Biochemist: The target is a histidine kinase from Filomicrobium, possibly just one domain of it: MSPLDDTPSPAIDLAFLQRYTLGDADLQKEILELFAAQLETSLGKLKSAETAQEWLRAAHTLKGSARTVGAGSLADSAQAAESISDPSDPDSRHKAFVVIEREAQAVAAFLSAHRP

The starting design is a 70-residue minibinder: MAKTLKEIEKELEKIVKEGVKKGYSGIEIAYLVMREAKEQALKAPTEKHKKEIMDLADYFIENKIPWGNN

In silico complex, binder last:
């Protein structure tokens, strides 16, 4: 639960996940922990990407992963990164990466609050 | 209506193979595996069968899903 915002739009939509787990909090926690690890890997790949192909593949993977767990805003930032006009240009990638990183920080904060 | 453990295992293998073939991320494949296993667990006629299904899901997540790959 986000400590700063009571509205139903948190970094991860837990109601979405509960429809899969049917209320099993342990399965939900495991899925979120697996996602947290994948998120760190995806951020590293985006940060270190040297080609358009590496960038686009990493952005595409992040978008899929984020949508699966209900991290809608992060998924939107990954889609934007996938859609930049010049993914071969490091400056274009960096600008998109900054947006992704901010959304990923919101997700990481959410996950930390879920595992004090 | 409940599937056997062998039938569920074949369904999970199919989910992983199709996911890898289609380029799904590791977390997407894990999600599909756990979703299928949970659905079968809800229909399990015994607690033993339900537990076997959940153990099978854990096996697939740890051994059959490409973690952080691609």
């Amino acid at each position: 639960m986000s400590p700063l915002d009571d509205t139903p739009s948190p970094a991860i939509d837990l109601a979405f996940l509960q429809r899969y787990t049917l209320g099993d909090a342990d399965l939900q926690k495991e899925i979120l922990e697996l996602f947290a690890a994948q998120l760190e890997t995806s951020l590293g790949k985006l940060k270190s990407a040297e080609t358009a192909q590496e960038w686009l593949r990493a952005a595409h993977t992040l978008k899929g992963s984020a949508r699966t767990v209900g991290a809608g805003s992060l998924a939107d930032s990954a889609q934007a990164a996938e859609s930049i006009s010049d993914p071969s240009d490091p400056d274009s990638r960096h600008k998109a990466f900054v947006v992704i990183e901010r959304e990923a920080q919101a997700v990481a904060a959410f996950l930390s609050a879920h595992r004090p | 209506m409940a599937k056997t453990l062998k039938e569920i295992e074949k369904e999970l293998e199919k989910i992983v193979k199709e996911g890898v073939k289609k380029g799904y991320s590791g977390i997407e494949i894990a999600y599909l595996v756990m979703r299928e296993a949970k659905e079968q667990a809800l229909k399990a006629p015994t607690e033993k069968h339900k537990k076997e299904i959940m153990d099978l899901a854990d096996y697939f997540i740890e051994n059959k899903i490409p973690w952080g790959n691609n």

How does it sit?

Structural biologist: All structures and binding effects here are computed, not measured. The binder's second helix lies against a mostly helical site. Binder I27 meets target L34, F35 and S65, binder Y31 hydrogen-bonds to target Y20, and binder K38 forms a salt bridge with target D24. In the third helix, binder D58 sits near the like charge of target E30.

Biochemist: What does the binder mutation G68D do?

Structural biologist: It is predicted to be tolerated, with essentially no change. The loop glycine only grazes target K45, and the variant has no reliable pose to interpret. We keep the starting design.

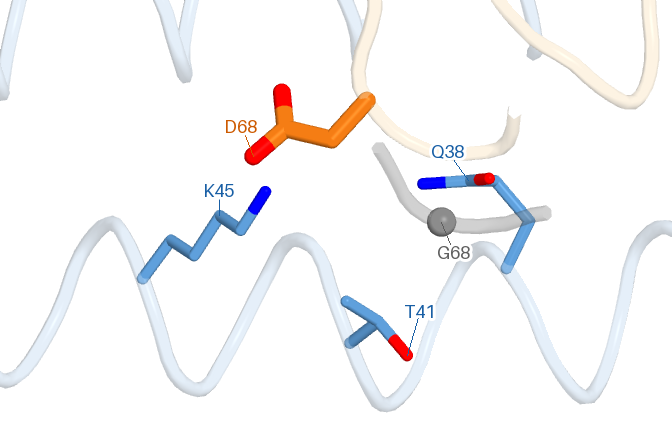
G68D overlaid on the earlier pose near target Q38, T41 and K45, with the old side chain gray, the new one orange and target residues blue. Dashes in these pictures mark polar contacts in a single prediction; some don't hold up in repeat predictions, and the text doesn't count them.

Biochemist: And A57K with G68D?

Structural biologist: Computed binding goes down. Binder A57, in the third helix, has no stable target contact, and this variant cannot be placed confidently either. The added lysine seems unhelpful here, though the contacts don't say why.

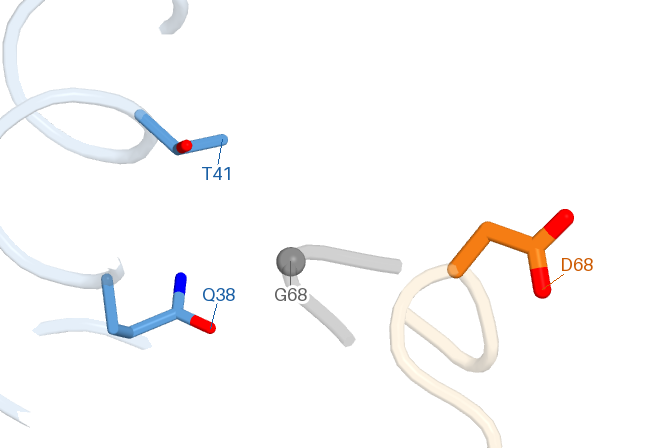
G68D overlaid on the earlier pose near target Q38 and T41.

Biochemist: What about I27M, Y31F and A57K?

Structural biologist: Together they are predicted to strengthen binding. Methionine keeps isoleucine's contacts and adds target I31, T68 and V69, plausibly because it is longer and more flexible. Phenylalanine gives up the hydrogen bond to target Y20 but gains target T21 and I31, while binder K57 pairs with target E30. Some packing by binder E28, R35 and K38 disappears. No single mutation can take the credit, and all three enter the working design.

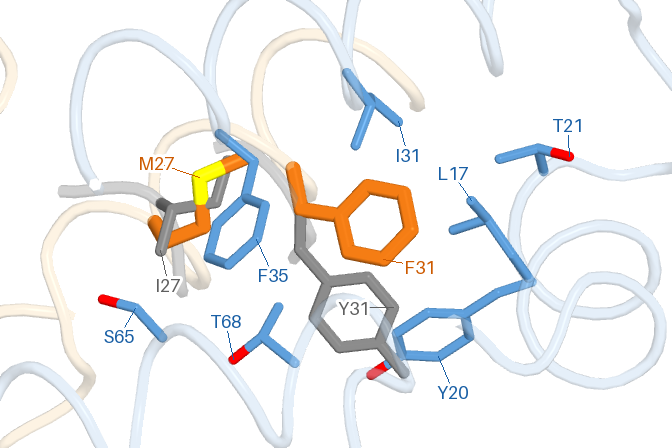
I27M and Y31F amid target L17, Y20, T21, I31, F35, S65 and T68.

Biochemist: Suppose we take M27L and F31L.

Structural biologist: Predicted affinity decreases sharply, and the pose becomes uncertain. Leucine is still hydrophobic, but may lack methionine's reach and phenylalanine's broad face.

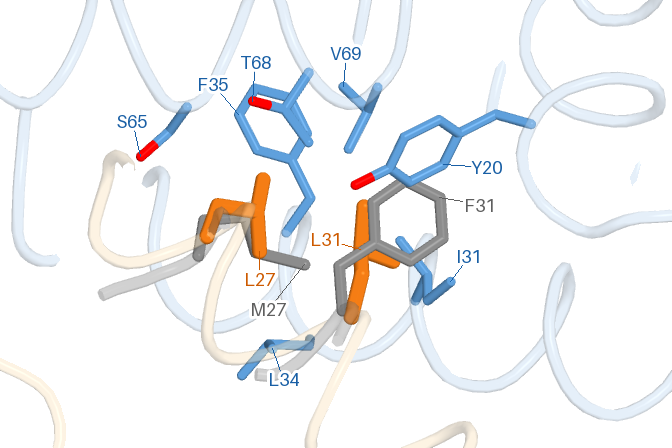
M27L and F31L beside target Y20, I31, L34, F35, S65, T68 and V69.

Biochemist: How do E39W and K57N fare?

Structural biologist: They are predicted to be very damaging, with no dependable pose. Binder E39, in the second helix, only brushes target L22. Neutral asparagine cannot keep the salt bridge to target E30, but the bulky tryptophan could also be responsible.

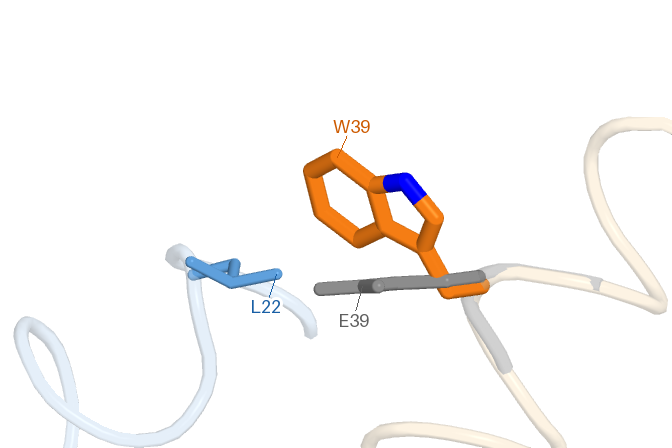
E39W overlaid on the earlier pose near target L22.

Biochemist: And M27V with F31Y?

Structural biologist: That variant is inferior by the score. Valine gains target Q38 but loses target L34 and V69. Tyrosine hydrogen-bonds to the backbone of target Y20 and loses target T21. Binder S25 and E28 add contacts, apparently too little to offset the lost packing.

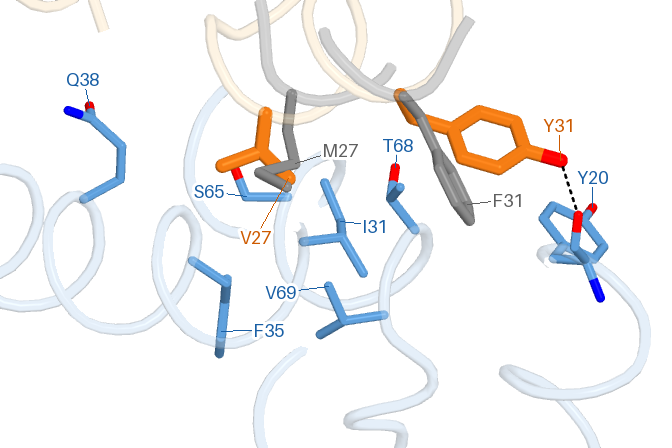
M27V and F31Y with target Y20, I31, F35, Q38, S65, T68 and V69.

Biochemist: What about M27L with F31H?

Structural biologist: The pair is predicted to weaken binding. Leucine misses target I31 and V69. Histidine hydrogen-bonds to target Y20 and reaches target L27, but drops target T21 and T68. Again, a hydrogen bond doesn't seem to repay lost nonpolar contact.

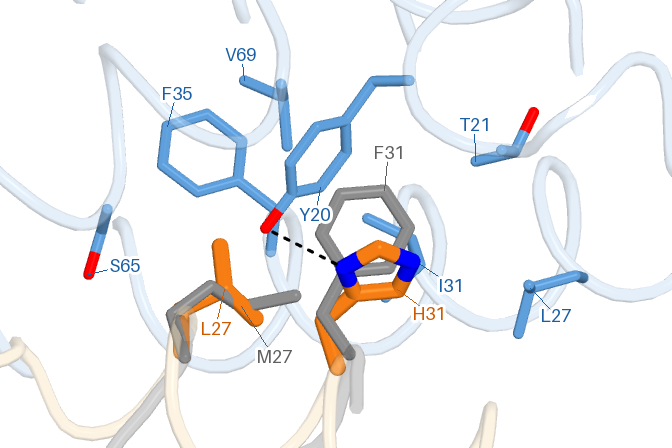
M27L and F31H with target Y20, T21, L27, I31, F35, S65 and V69.

Biochemist: And F31T with G68D?

Structural biologist: Computed binding goes up. The smaller threonine retains only target Y20 and I31, while the aspartate forms a salt bridge with target K45. That pairing may explain the gain, but G68D alone was neutral in the starting design, so the credit is unclear. Both join the working design.

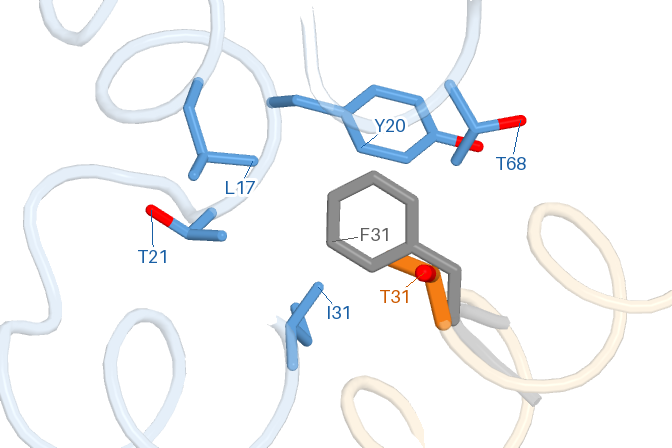
F31T near target L17, Y20, T21, I31 and T68.

Biochemist: What does E28W do?

Structural biologist: Predicted affinity increases. The glutamate, in the second helix, hardly reaches target Y20 and T68, whereas tryptophan rests against both. Its large ring probably covers surface that was left open. It is carried forward.

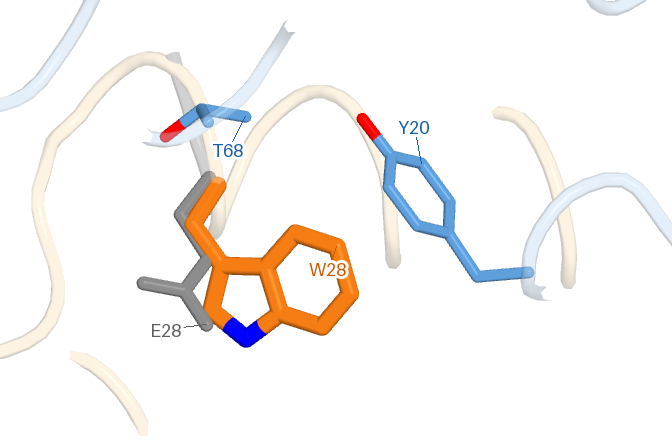
E28W beside target Y20 and T68.

Biochemist: And W28H with D68S?

Structural biologist: Computed binding falls. The smaller histidine only skims target Y20 and T68. In the working design, binder D68 bridges to target K45, lies against target R57 and hydrogen-bonds to target T61. Serine manages just a hydrogen bond to that lysine. Either loss could matter.

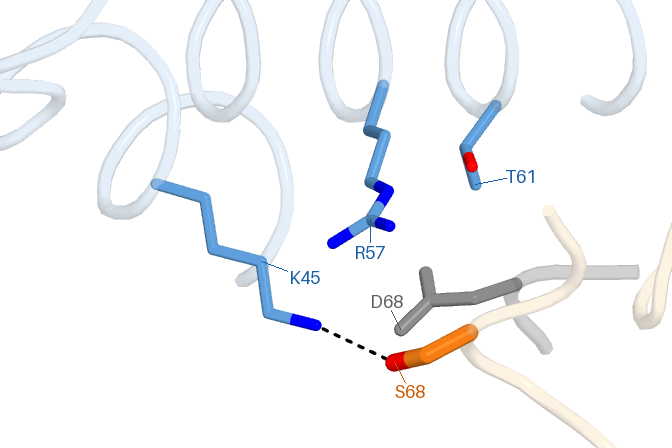
D68S near target K45, R57 and T61.

Biochemist: What happens with K38R and K57F?

Structural biologist: They are predicted to weaken binding greatly, leaving no trustworthy pose. The binder's lysines pair with target D24 and E30, respectively. Arginine keeps the charge and phenylalanine removes it, so I suspect the latter, without being able to separate them.

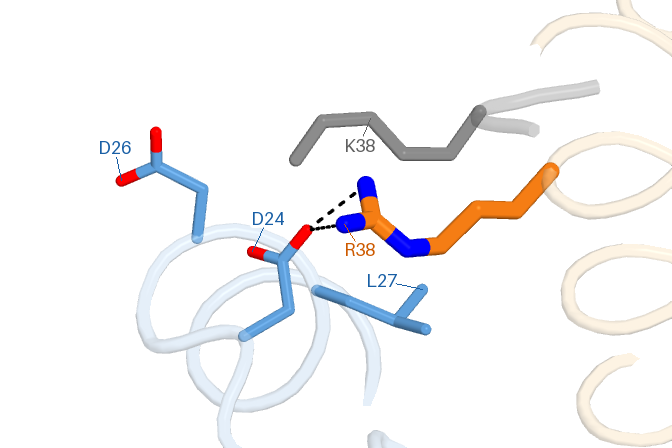
K38R near target D24, D26 and L27.

Biochemist: How about D68V, N69F and N70K, in the binder's tail?

Structural biologist: This variant is inferior by the score. Valine holds none of the aspartate's contacts. Phenylalanine newly packs against target H60, but lysine loses asparagine's hydrogen bond to that residue and just grazes target R57. Binder M27 also loses target V69. The tail's polar partners seem to suit the old residues better.

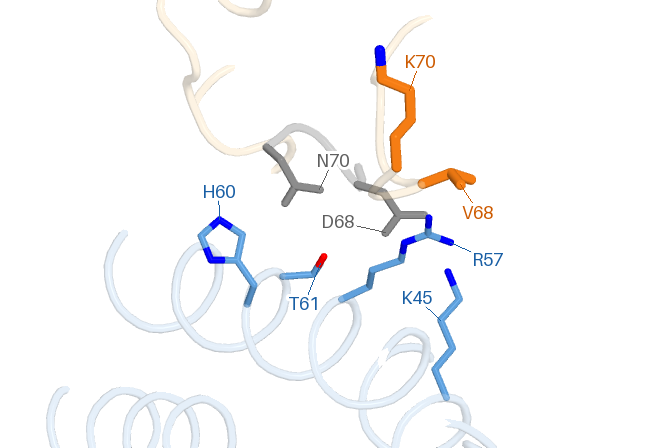
D68V and N70K near target K45, R57, H60 and T61.

Biochemist: And W28I with D68Q?

Structural biologist: Predicted affinity drops steeply, and the placement is uncertain. Isoleucine has no ring to lay against target Y20, and glutamine has no charge for target K45. Either may contribute.

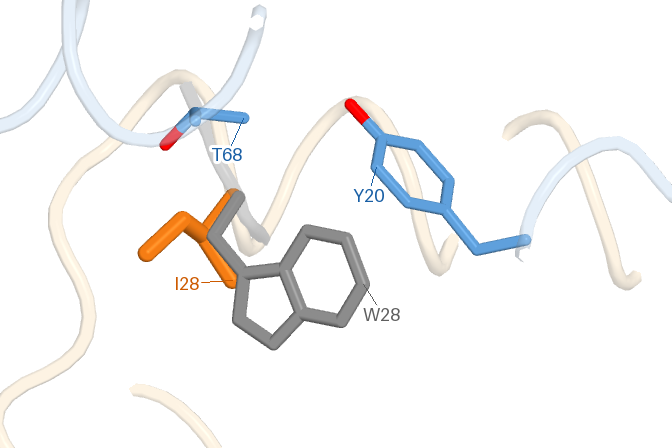
W28I overlaid on the earlier pose near target Y20 and T68.

Biochemist: What about M27A and T31V?

Structural biologist: They are predicted to be severely damaging, with no convincing pose. Valine is about threonine's size, so the likelier cause is alanine vacating the hydrophobic patch around target L34 and F35.

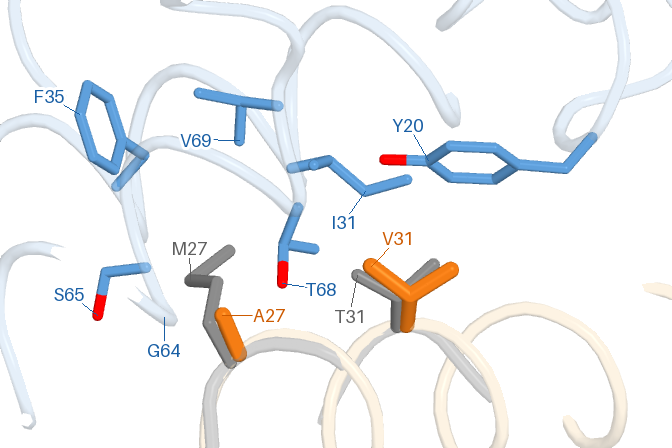
M27A and T31V overlaid on the earlier pose near target Y20, I31, F35, G64, S65, T68 and V69.

Biochemist: And G23N?

Structural biologist: Computed binding goes far down. Neither residue at this loop position holds a contact with the target, so the contacts don't explain it.

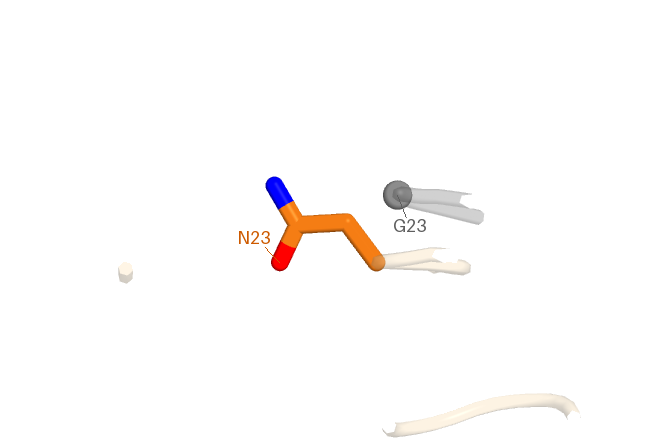
G23N, with no target residue close enough to be drawn.

Biochemist: What about G23N with T31F?

Structural biologist: That combination is predicted to be advantageous. The asparagine still makes no steady contact. Phenylalanine keeps target Y20 and I31 and adds target T21 and L27, although binder R35 loses a hydrogen bond to the backbone of target Y20. Since G23N alone fares badly, the gain points to T31F, probably through broader packing. Both enter the working design.

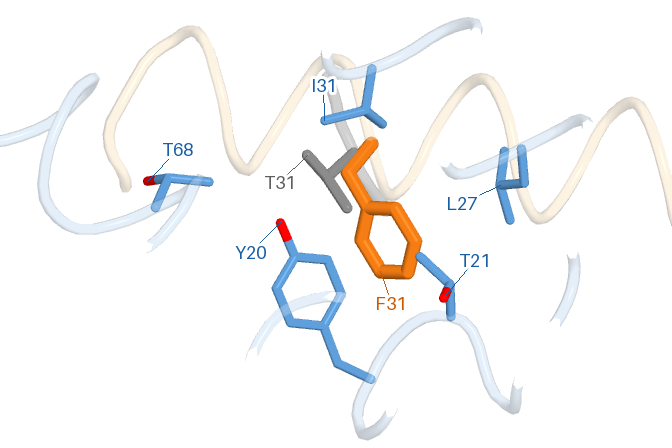
T31F amid target Y20, T21, L27, I31 and T68.

Biochemist: And M27T?

Structural biologist: Predicted affinity decreases sharply. Threonine hydrogen-bonds to target Q38 but abandons target I31, L34, F35 and V69. Binder F31 also loses target I31, and binder I61 loses target L34, despite a new salt bridge from binder K38 to target D26. A short polar side chain apparently cannot fill this patch.

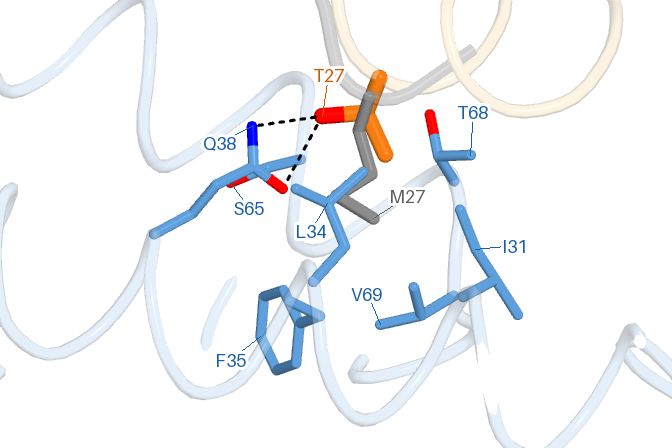
M27T near target I31, L34, F35, Q38, S65, T68 and V69.

Biochemist: Which design comes out best overall?

Structural biologist: The one carrying G23N, I27M, E28W, Y31F, A57K and G68D: MAKTLKEIEKELEKIVKEGVKKNYSGMWIAFLVMREAKEQALKAPTEKHKKEIMDLKDYFIENKIPWDNN

Its predicted binding is far better than the starting design's, and its modelled interface is confident.

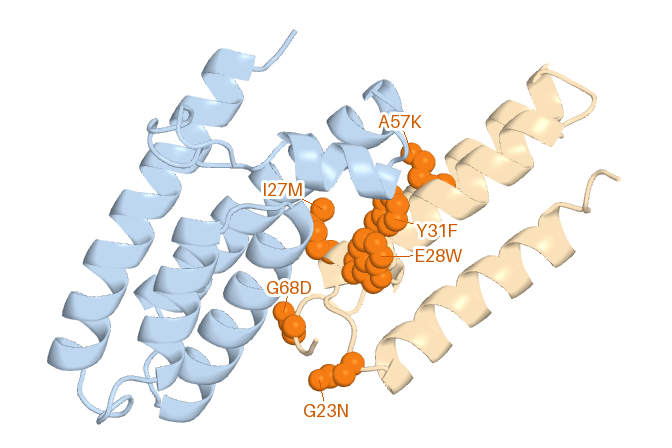
The final complex, with the target pale blue, the binder pale orange and side chains that differ from the start as orange spheres.

Biochemist: So what does this target want from a binder?

Structural biologist: The predictions favor a hydrophobic face on the binder's second helix. Position 27 suits a long, flexible methionine spanning target I31, L34, F35 and V69. Position 28 suits tryptophan against target Y20 and T68. Position 31 suits phenylalanine against target Y20, T21, L27 and I31, though threonine served in one combination. Binder M34, I61 and W67 add packing on target L34.

Around that core, they favor keeping binder K38 and K57 opposite target D24 and E30. They also favor aspartate at binder position 68, although its bridge to target K45 is seen in earlier models and is not among the final design's main contacts. The evidence for these charges comes from combined mutations.

They disfavor shorter or polar side chains at binder position 27, smaller ones at 28, and trading the core's packing for a hydrogen bond. Binder N23 is retained, but nothing shows that it helps.